The binder covers a patch of strands and loops on an IclR family transcriptional regulator from Rhodococcus. The patch combines an exposed strand edge, several nonpolar side chains, a scattering of charges and the start of a helix.

Target sequence: MGRRGWDKGDLRTVALEPMRELRDLTNETITLQVRDGAERVVQIERMDSHQAVRTFIKVGSTWQLPHTSGGMAIMARLPDDEVDRILSNPIQQLTPQTDTDPESIRMKIEEIRRVGYAVNVNQNRMGVCAVGAAVLGEGGCPVGGIGISMPETRFDEHRVPWWGKQVSDTAANVSSLL

Starting binder sequence: RRRRVYESEELGVRVALIREGDDWYLLLVDLDDDEDDDDNADARFAARIRSPTEEALREGADELIRELEKIRRR

All structures and binding effects described here come from computation, and none has been measured in the laboratory. At the outset, the binder's third strand pairs with the target backbone at Arg54 and Phe56, while its helix lies against target Val53 and Thr153. Each round mutates the best binder so far, called the parent.

Round 1 combines Leu27Met and Arg44Glu. Leu27, in the second strand, rests on target Phe56, and Arg44, in the third, hydrogen bonds to the backbone of target Phe56 and Met126. The pair is predicted to weaken binding and is dropped. No reliable complex emerges, so neither mutation can be singled out.

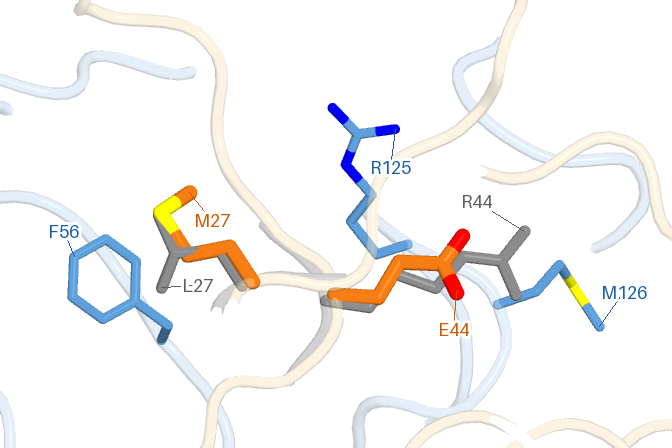
Arg44Glu and Leu27Met near target Phe56, Arg125 and Met126, with old side chains in gray, new ones in orange and target residues in blue. Throughout, dashed lines are the polar contacts of just the one model drawn; the text goes by what most predictions agree on, which may be fewer bonds.

Round 2 changes the same arginine alone, as Arg44Ala, removing a side chain that lies against target Met126. Predicted binding is improved, and this design becomes the parent. Ala44 sits against target Gly127, and binder Tyr25 gains a hydrogen bond to target Arg46. A methyl group probably fits close to this target loop more easily than a long, charged chain.

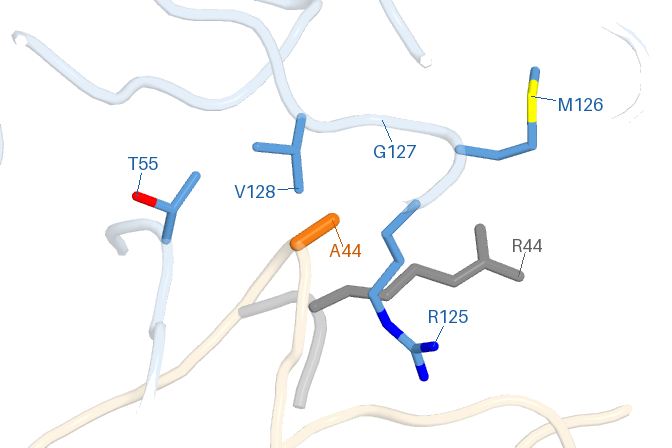
Arg44Ala beside target Thr55 and the Arg125 to Val128 segment.

Round 3 introduces Val29Ile and Asp33Lys. Val29, in the second strand, only grazes target Arg125, whereas the loop residue Asp33 forms a salt bridge with it. The variant ranks lower and is set aside. Ile29 makes no lasting contact, and Lys33 replaces the bridge with a like charge, a plausible cause of the decline.

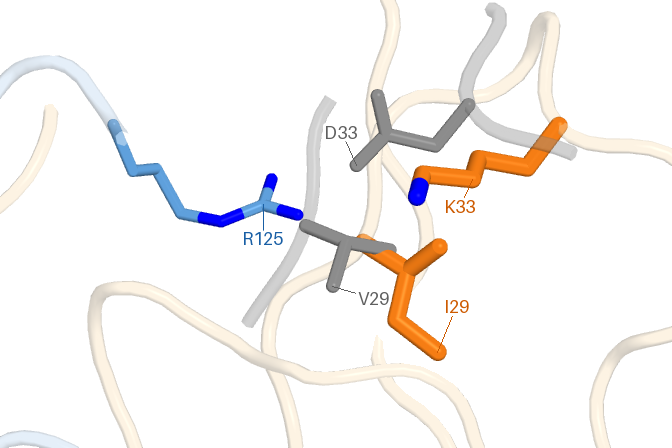
Asp33Lys and Val29Ile with target Arg125.

In round 4, Asp39Asn alters a loop residue that brushes target Ser61, and Ala44Ile enlarges the side chain on target Gly127. Together they are predicted to be strongly deleterious, and the parent stands. The binder finds no dependable placement. Branched isoleucine may crowd the target loop, although its effect is not isolated.

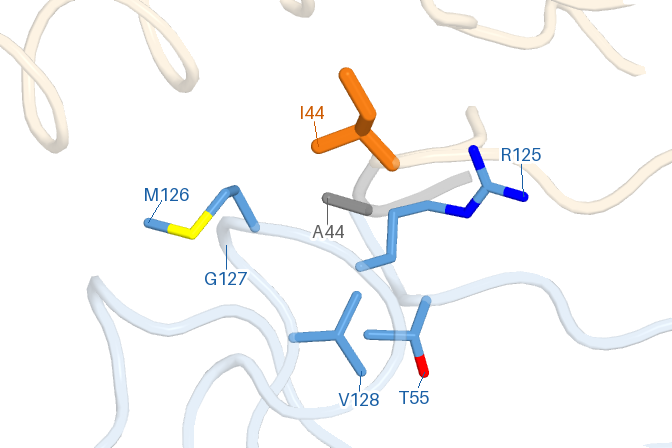
Ala44Ile beside target Thr55 and the Arg125 to Val128 segment.

Round 5 pairs Asp42Ala with Ala44Gln. The loop residue Asp42 touches target Ile57, Trp63 and Arg125, and Ala44 again starts on target Gly127. The combination is predicted to be neutral and is not retained. Ala42 keeps most of the old contacts, while Gln44 extends to target Pro151. Position 44 can apparently accommodate a longer, flexible side chain, at least alongside Ala42.

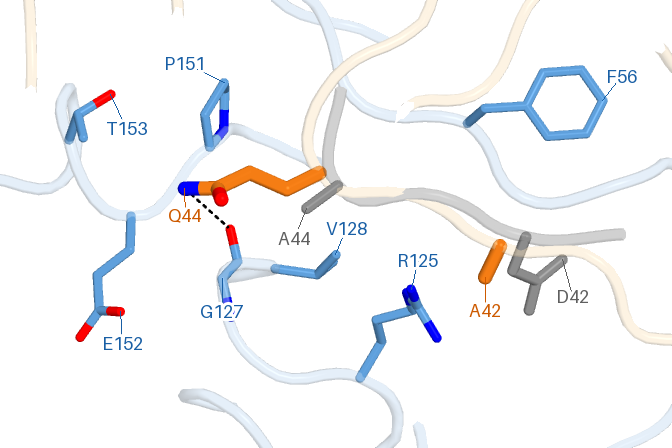
Ala44Gln and Asp42Ala with target Phe56, Arg125, Gly127 and Pro151.

Round 6 makes Ile18Lys and Ala46Trp. Ile18, in the first strand, has marginal contact with target Lys58. Ala46, in the third, pairs with the backbone of target Arg54 and touches target Phe56. Predicted binding is sharply reduced, and both are discarded. With no credible complex to inspect, the cause is uncertain: tryptophan could obstruct strand pairing, or the new lysine could repel target Lys58.

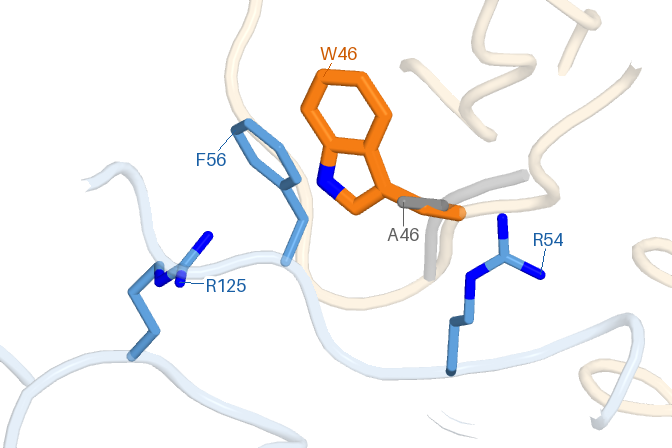
Ala46Trp with target Arg54, Phe56 and Arg125.

Round 7 tests Ala41Tyr, at a loop position just within reach of target Phe56 and Lys58, and Ala56Ser, at a helix position with no steady target contact. Predicted binding is essentially unchanged, so the parent remains. Tyr41 lies against both target residues and Ser56 stays out of the interface. The added contact brings no evident benefit.

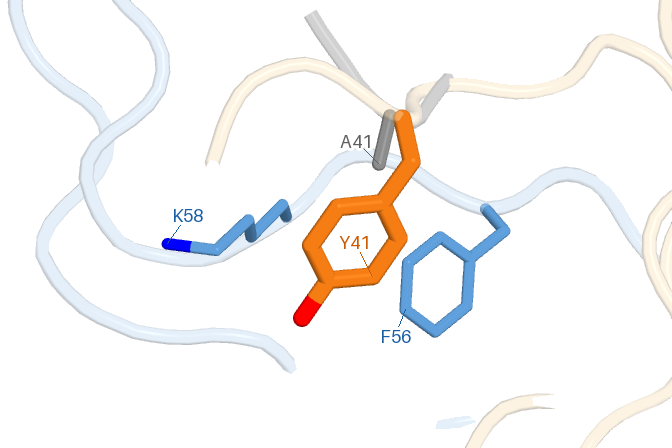
Ala41Tyr with target Phe56 and Lys58.

Round 8 brings Ile18Tyr, at the fringe of target Lys58, together with Ala44Leu, on target Gly127. These mutations are predicted to impair binding and are not kept. Tyr18 reaches target Phe56, but Leu44 makes only glancing contacts, and binder Ala43 loses its backbone hydrogen bond to target Phe56. The larger side chains may disturb the strand pairing.

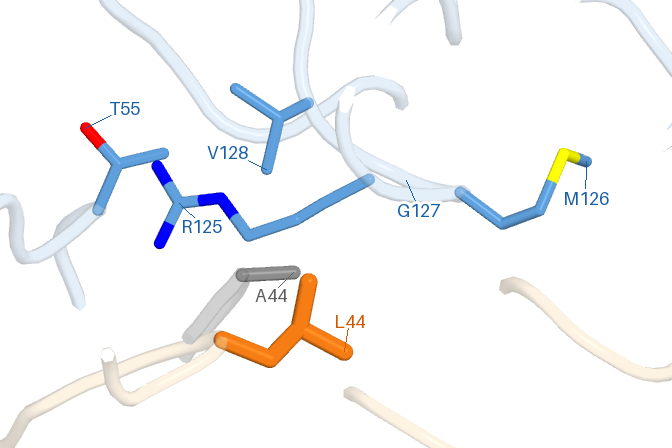
Ala44Leu beside target Thr55 and the Arg125 to Val128 segment.

Round 9 alters the second strand with Tyr25Met and Leu27Phe. Both original residues touch target Phe56, and Tyr25 also hydrogen bonds to target Arg46 and Asp48. The design ranks far lower and is abandoned. Its position on the target is unresolved. Methionine lacks the tyrosine hydroxyl, and a second ring might crowd target Phe56, so either could contribute.

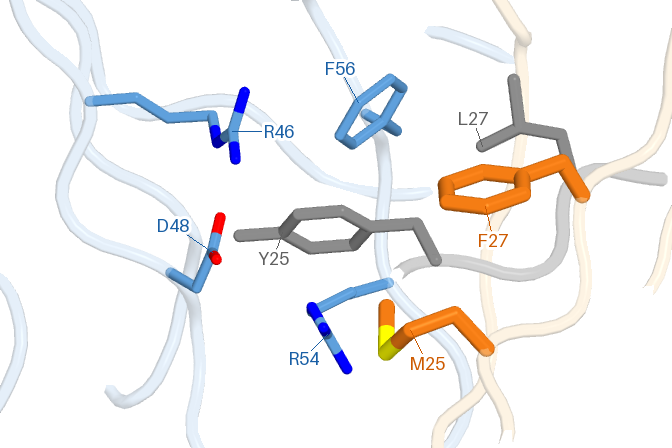
Tyr25Met and Leu27Phe with target Arg46, Asp48, Arg54 and Phe56.

Round 10 reverses a charge in the helix with Glu67Arg, where the glutamate lies against target Val53. This is predicted to weaken binding greatly, and the parent is retained. No trustworthy complex results. A bulkier, positive side chain may suit this arginine-rich surface poorly, but the known contact does not explain so large an effect.

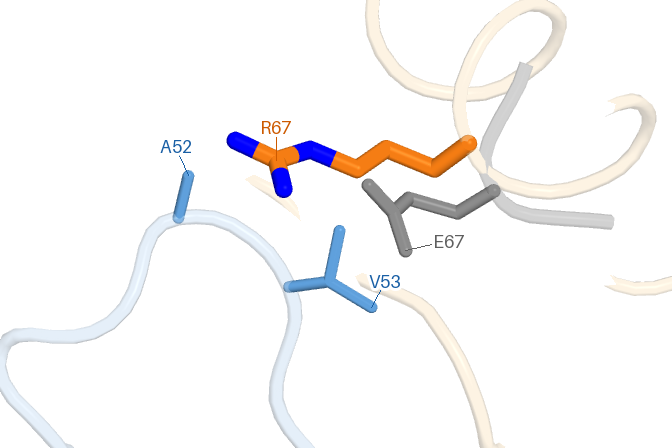
Glu67Arg with target Ala52 and Val53.

Round 11 combines Asp33Glu and Ala47Val. Asp33 forms the salt bridge to target Arg125, and Ala47, in the third strand, skims target Ala52 and Arg54. The pair is predicted to strengthen binding substantially and is carried forward. Glu33 preserves the bridge with a longer reach, while Val47 settles against target Val53. Valine favors strands and supplies nonpolar contact, although the gain cannot be divided between the two mutations.

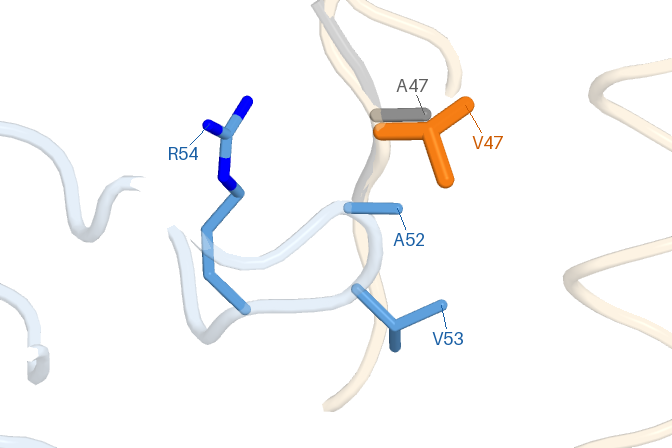
Ala47Val with target Ala52, Val53 and Arg54.

Round 12 applies Asp39Gly, at a loop position lightly touching target Gly60 and Ser61, and Val47Ile, on target Val53. Predicted binding is reduced, and neither is adopted. Ile47 keeps the same partner, but the binder loop rearranges, losing the backbone bond from Ala41 to target Lys58 and a salt bridge from Asp42 to target Arg125. Glycine's flexibility or isoleucine's extra bulk could be responsible.

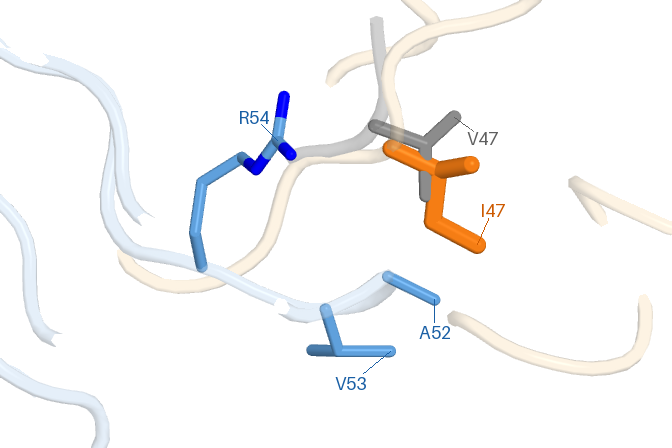
Val47Ile with target Ala52, Val53 and Arg54.

Round 13 makes the single mutation Ala44Val at the contact with target Gly127. It is predicted to be highly deleterious and is rejected. Val44 gains contacts with target Thr55, Arg125 and Pro151, yet binder Phe45 loses target Pro151 and binder Val47 loses target Val53. Branching next to the backbone probably displaces the strand, which would fit both the isoleucine result and the tolerance of glutamine.

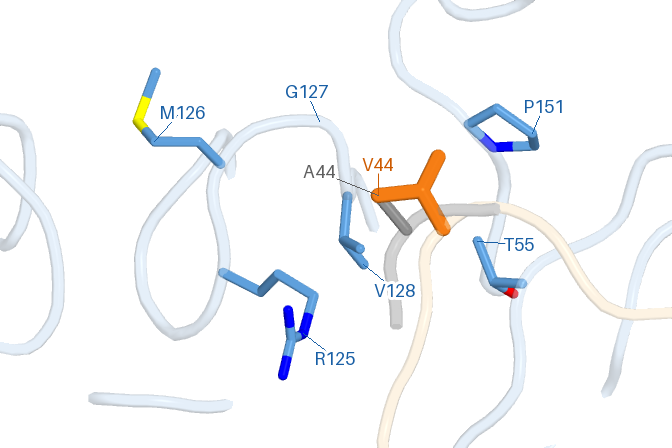
Ala44Val with target Thr55, Arg125, Gly127 and Pro151.

Round 14 joins Ala41Val with Phe45Leu. Ala41 bonds to the backbone of target Lys58, and Phe45, in the third strand, touches target Val53 and Pro151. The variant is predicted to improve binding and becomes the parent. Val41 makes only light contacts, and Leu45 retains target Pro151. Binder Asp42 takes over the backbone bond to target Lys58 and adds a hydrogen bond to target Ser61. This reseating of the loop may underlie the gain, with either mutation as its source.

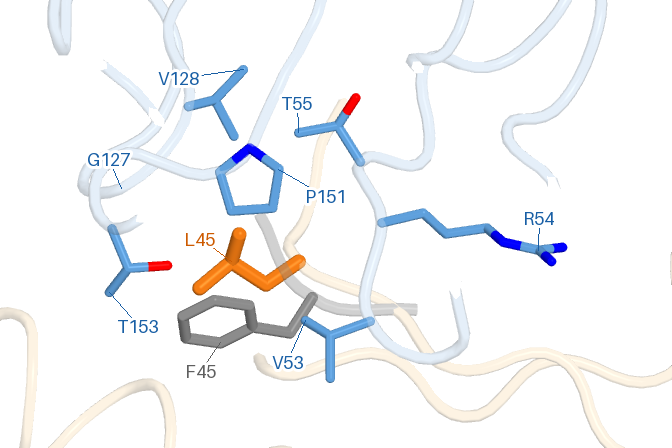
Phe45Leu with target Val53, Thr55, Gly127 and Pro151.

In round 15, Asp30His replaces a second-strand residue on the periphery of target Arg125. The design ranks lower, leaving the parent in place. His30 only brushes target Arg125 and Met126, and binder Asp42 loses its bond to target Ser61. Removing a negative charge near the arginine may cost some attraction even without a salt bridge.

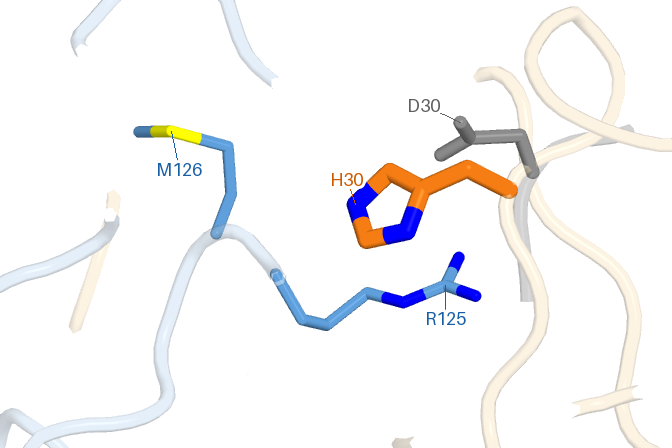
Asp30His with target Arg125 and Met126.

Round 16 introduces Val41Pro and Leu45Phe. Val41 sits loosely by target Phe56, Lys58 and Arg125, while Leu45 rests on target Pro151. The pair is predicted to impair binding severely and is dropped. Phe45 regains target Val53, and Pro41 takes the backbone bond to target Lys58 from binder Asp42. Since earlier parents tolerate Phe45, a loop constrained by proline is a reasonable suspect, though it is not tested alone.

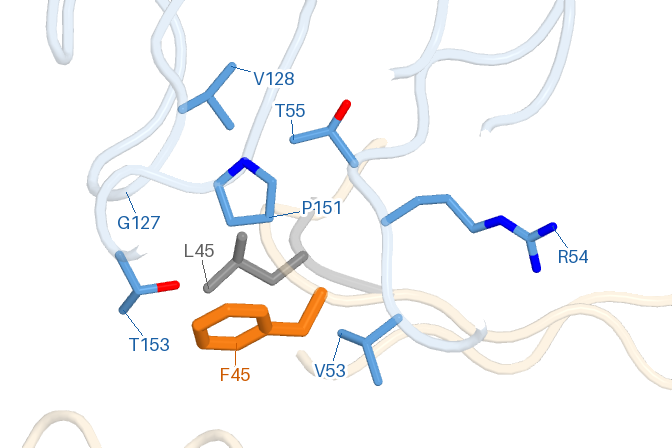
Leu45Phe with target Val53, Thr55, Gly127 and Pro151.

Round 17 couples Tyr25Met with Asp42Asn. Tyr25 hydrogen bonds to target Arg46 and Asp48, and Asp42 to target Ser61 and the backbone of target Lys58. Predicted binding is greatly reduced, so neither is kept. Met25 retains only its contact with target Phe56, Asn42 shifts toward target Ile57 and Arg125, and binder Ala44 loses its backbone pairing with target Phe56. Both Met25 variants fare badly, suggesting that the tyrosine matters, although each carries a second mutation.

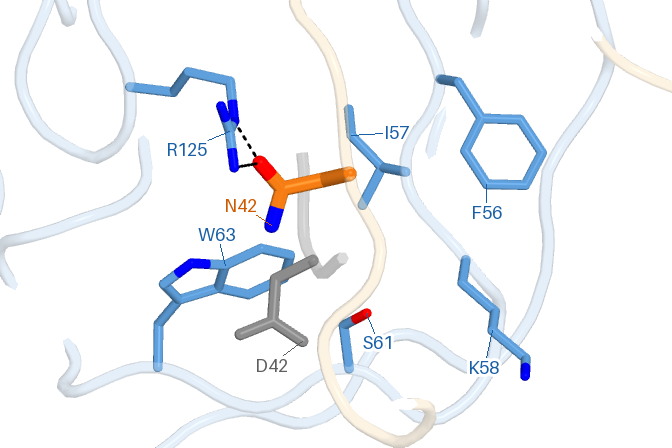
Asp42Asn with target Ile57, Lys58, Ser61, Trp63 and Arg125.

Round 18 tests Arg48Gln in the third strand, where the binder's arginine lies close to the like charge of target Arg54. The mutation is predicted to be neutral and is not adopted. Gln48 hydrogen bonds to target Arg54, an apparently better match. Solvent may screen the original repulsion, leaving little to gain.

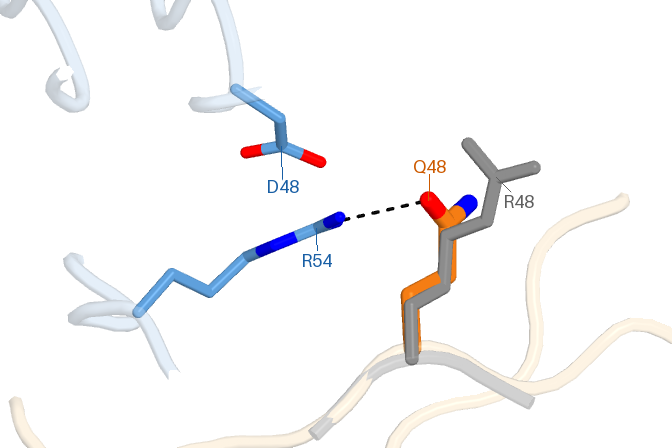
Arg48Gln with target Asp48 and Arg54.

The best design is the product of round 14, carrying Asp33Glu, Ala41Val, Arg44Ala, Phe45Leu and Ala47Val. It is predicted to bind far better than the starting design, with a confidently modelled interface.

Final binder sequence: RRRRVYESEELGVRVALIREGDDWYLLLVDLDEDEDDDDNVDAALAVRIRSPTEEALREGADELIRELEKIRRR

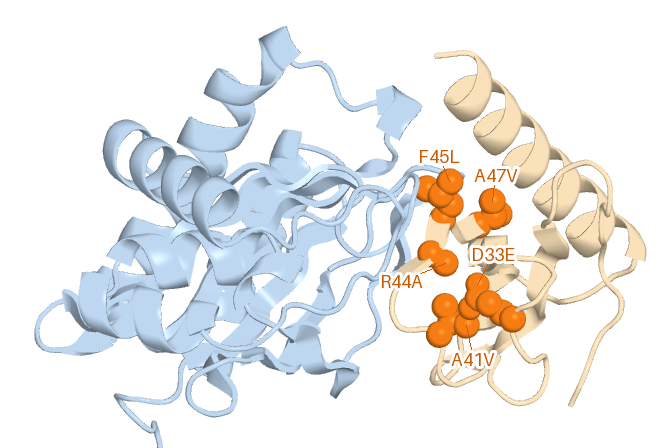
The whole final complex, with the target in pale blue, the binder in pale orange and side chains that differ from the start as orange spheres.

The predictions favor a binder that pairs closely with the target backbone at Arg54, Phe56 and Lys58, here through binder positions 46, 44 and 42. Alanine suits 44 and 46, with leucine at 45 against target Pro151 and valine at 47 against target Val53. Binder Ile18, Tyr25 and Leu27 cover target Phe56, and the tyrosine hydroxyl also engages target Arg46 and Asp48. Acidic binder residues are favored at 30 and 33 near target Arg125, at 42 beside target Ser61, and at 67 beside target Val53 and Thr153.

The clearest changes to avoid, each predicted to be deleterious on its own, are valine at binder position 44, arginine at 67 and histidine at 30. Paired mutations also argue, less directly, against bulk at 46, lysine at 33, proline at 41 and loss of the tyrosine at 25. Additional contacts appear to help little if they disturb the fit of the paired strand.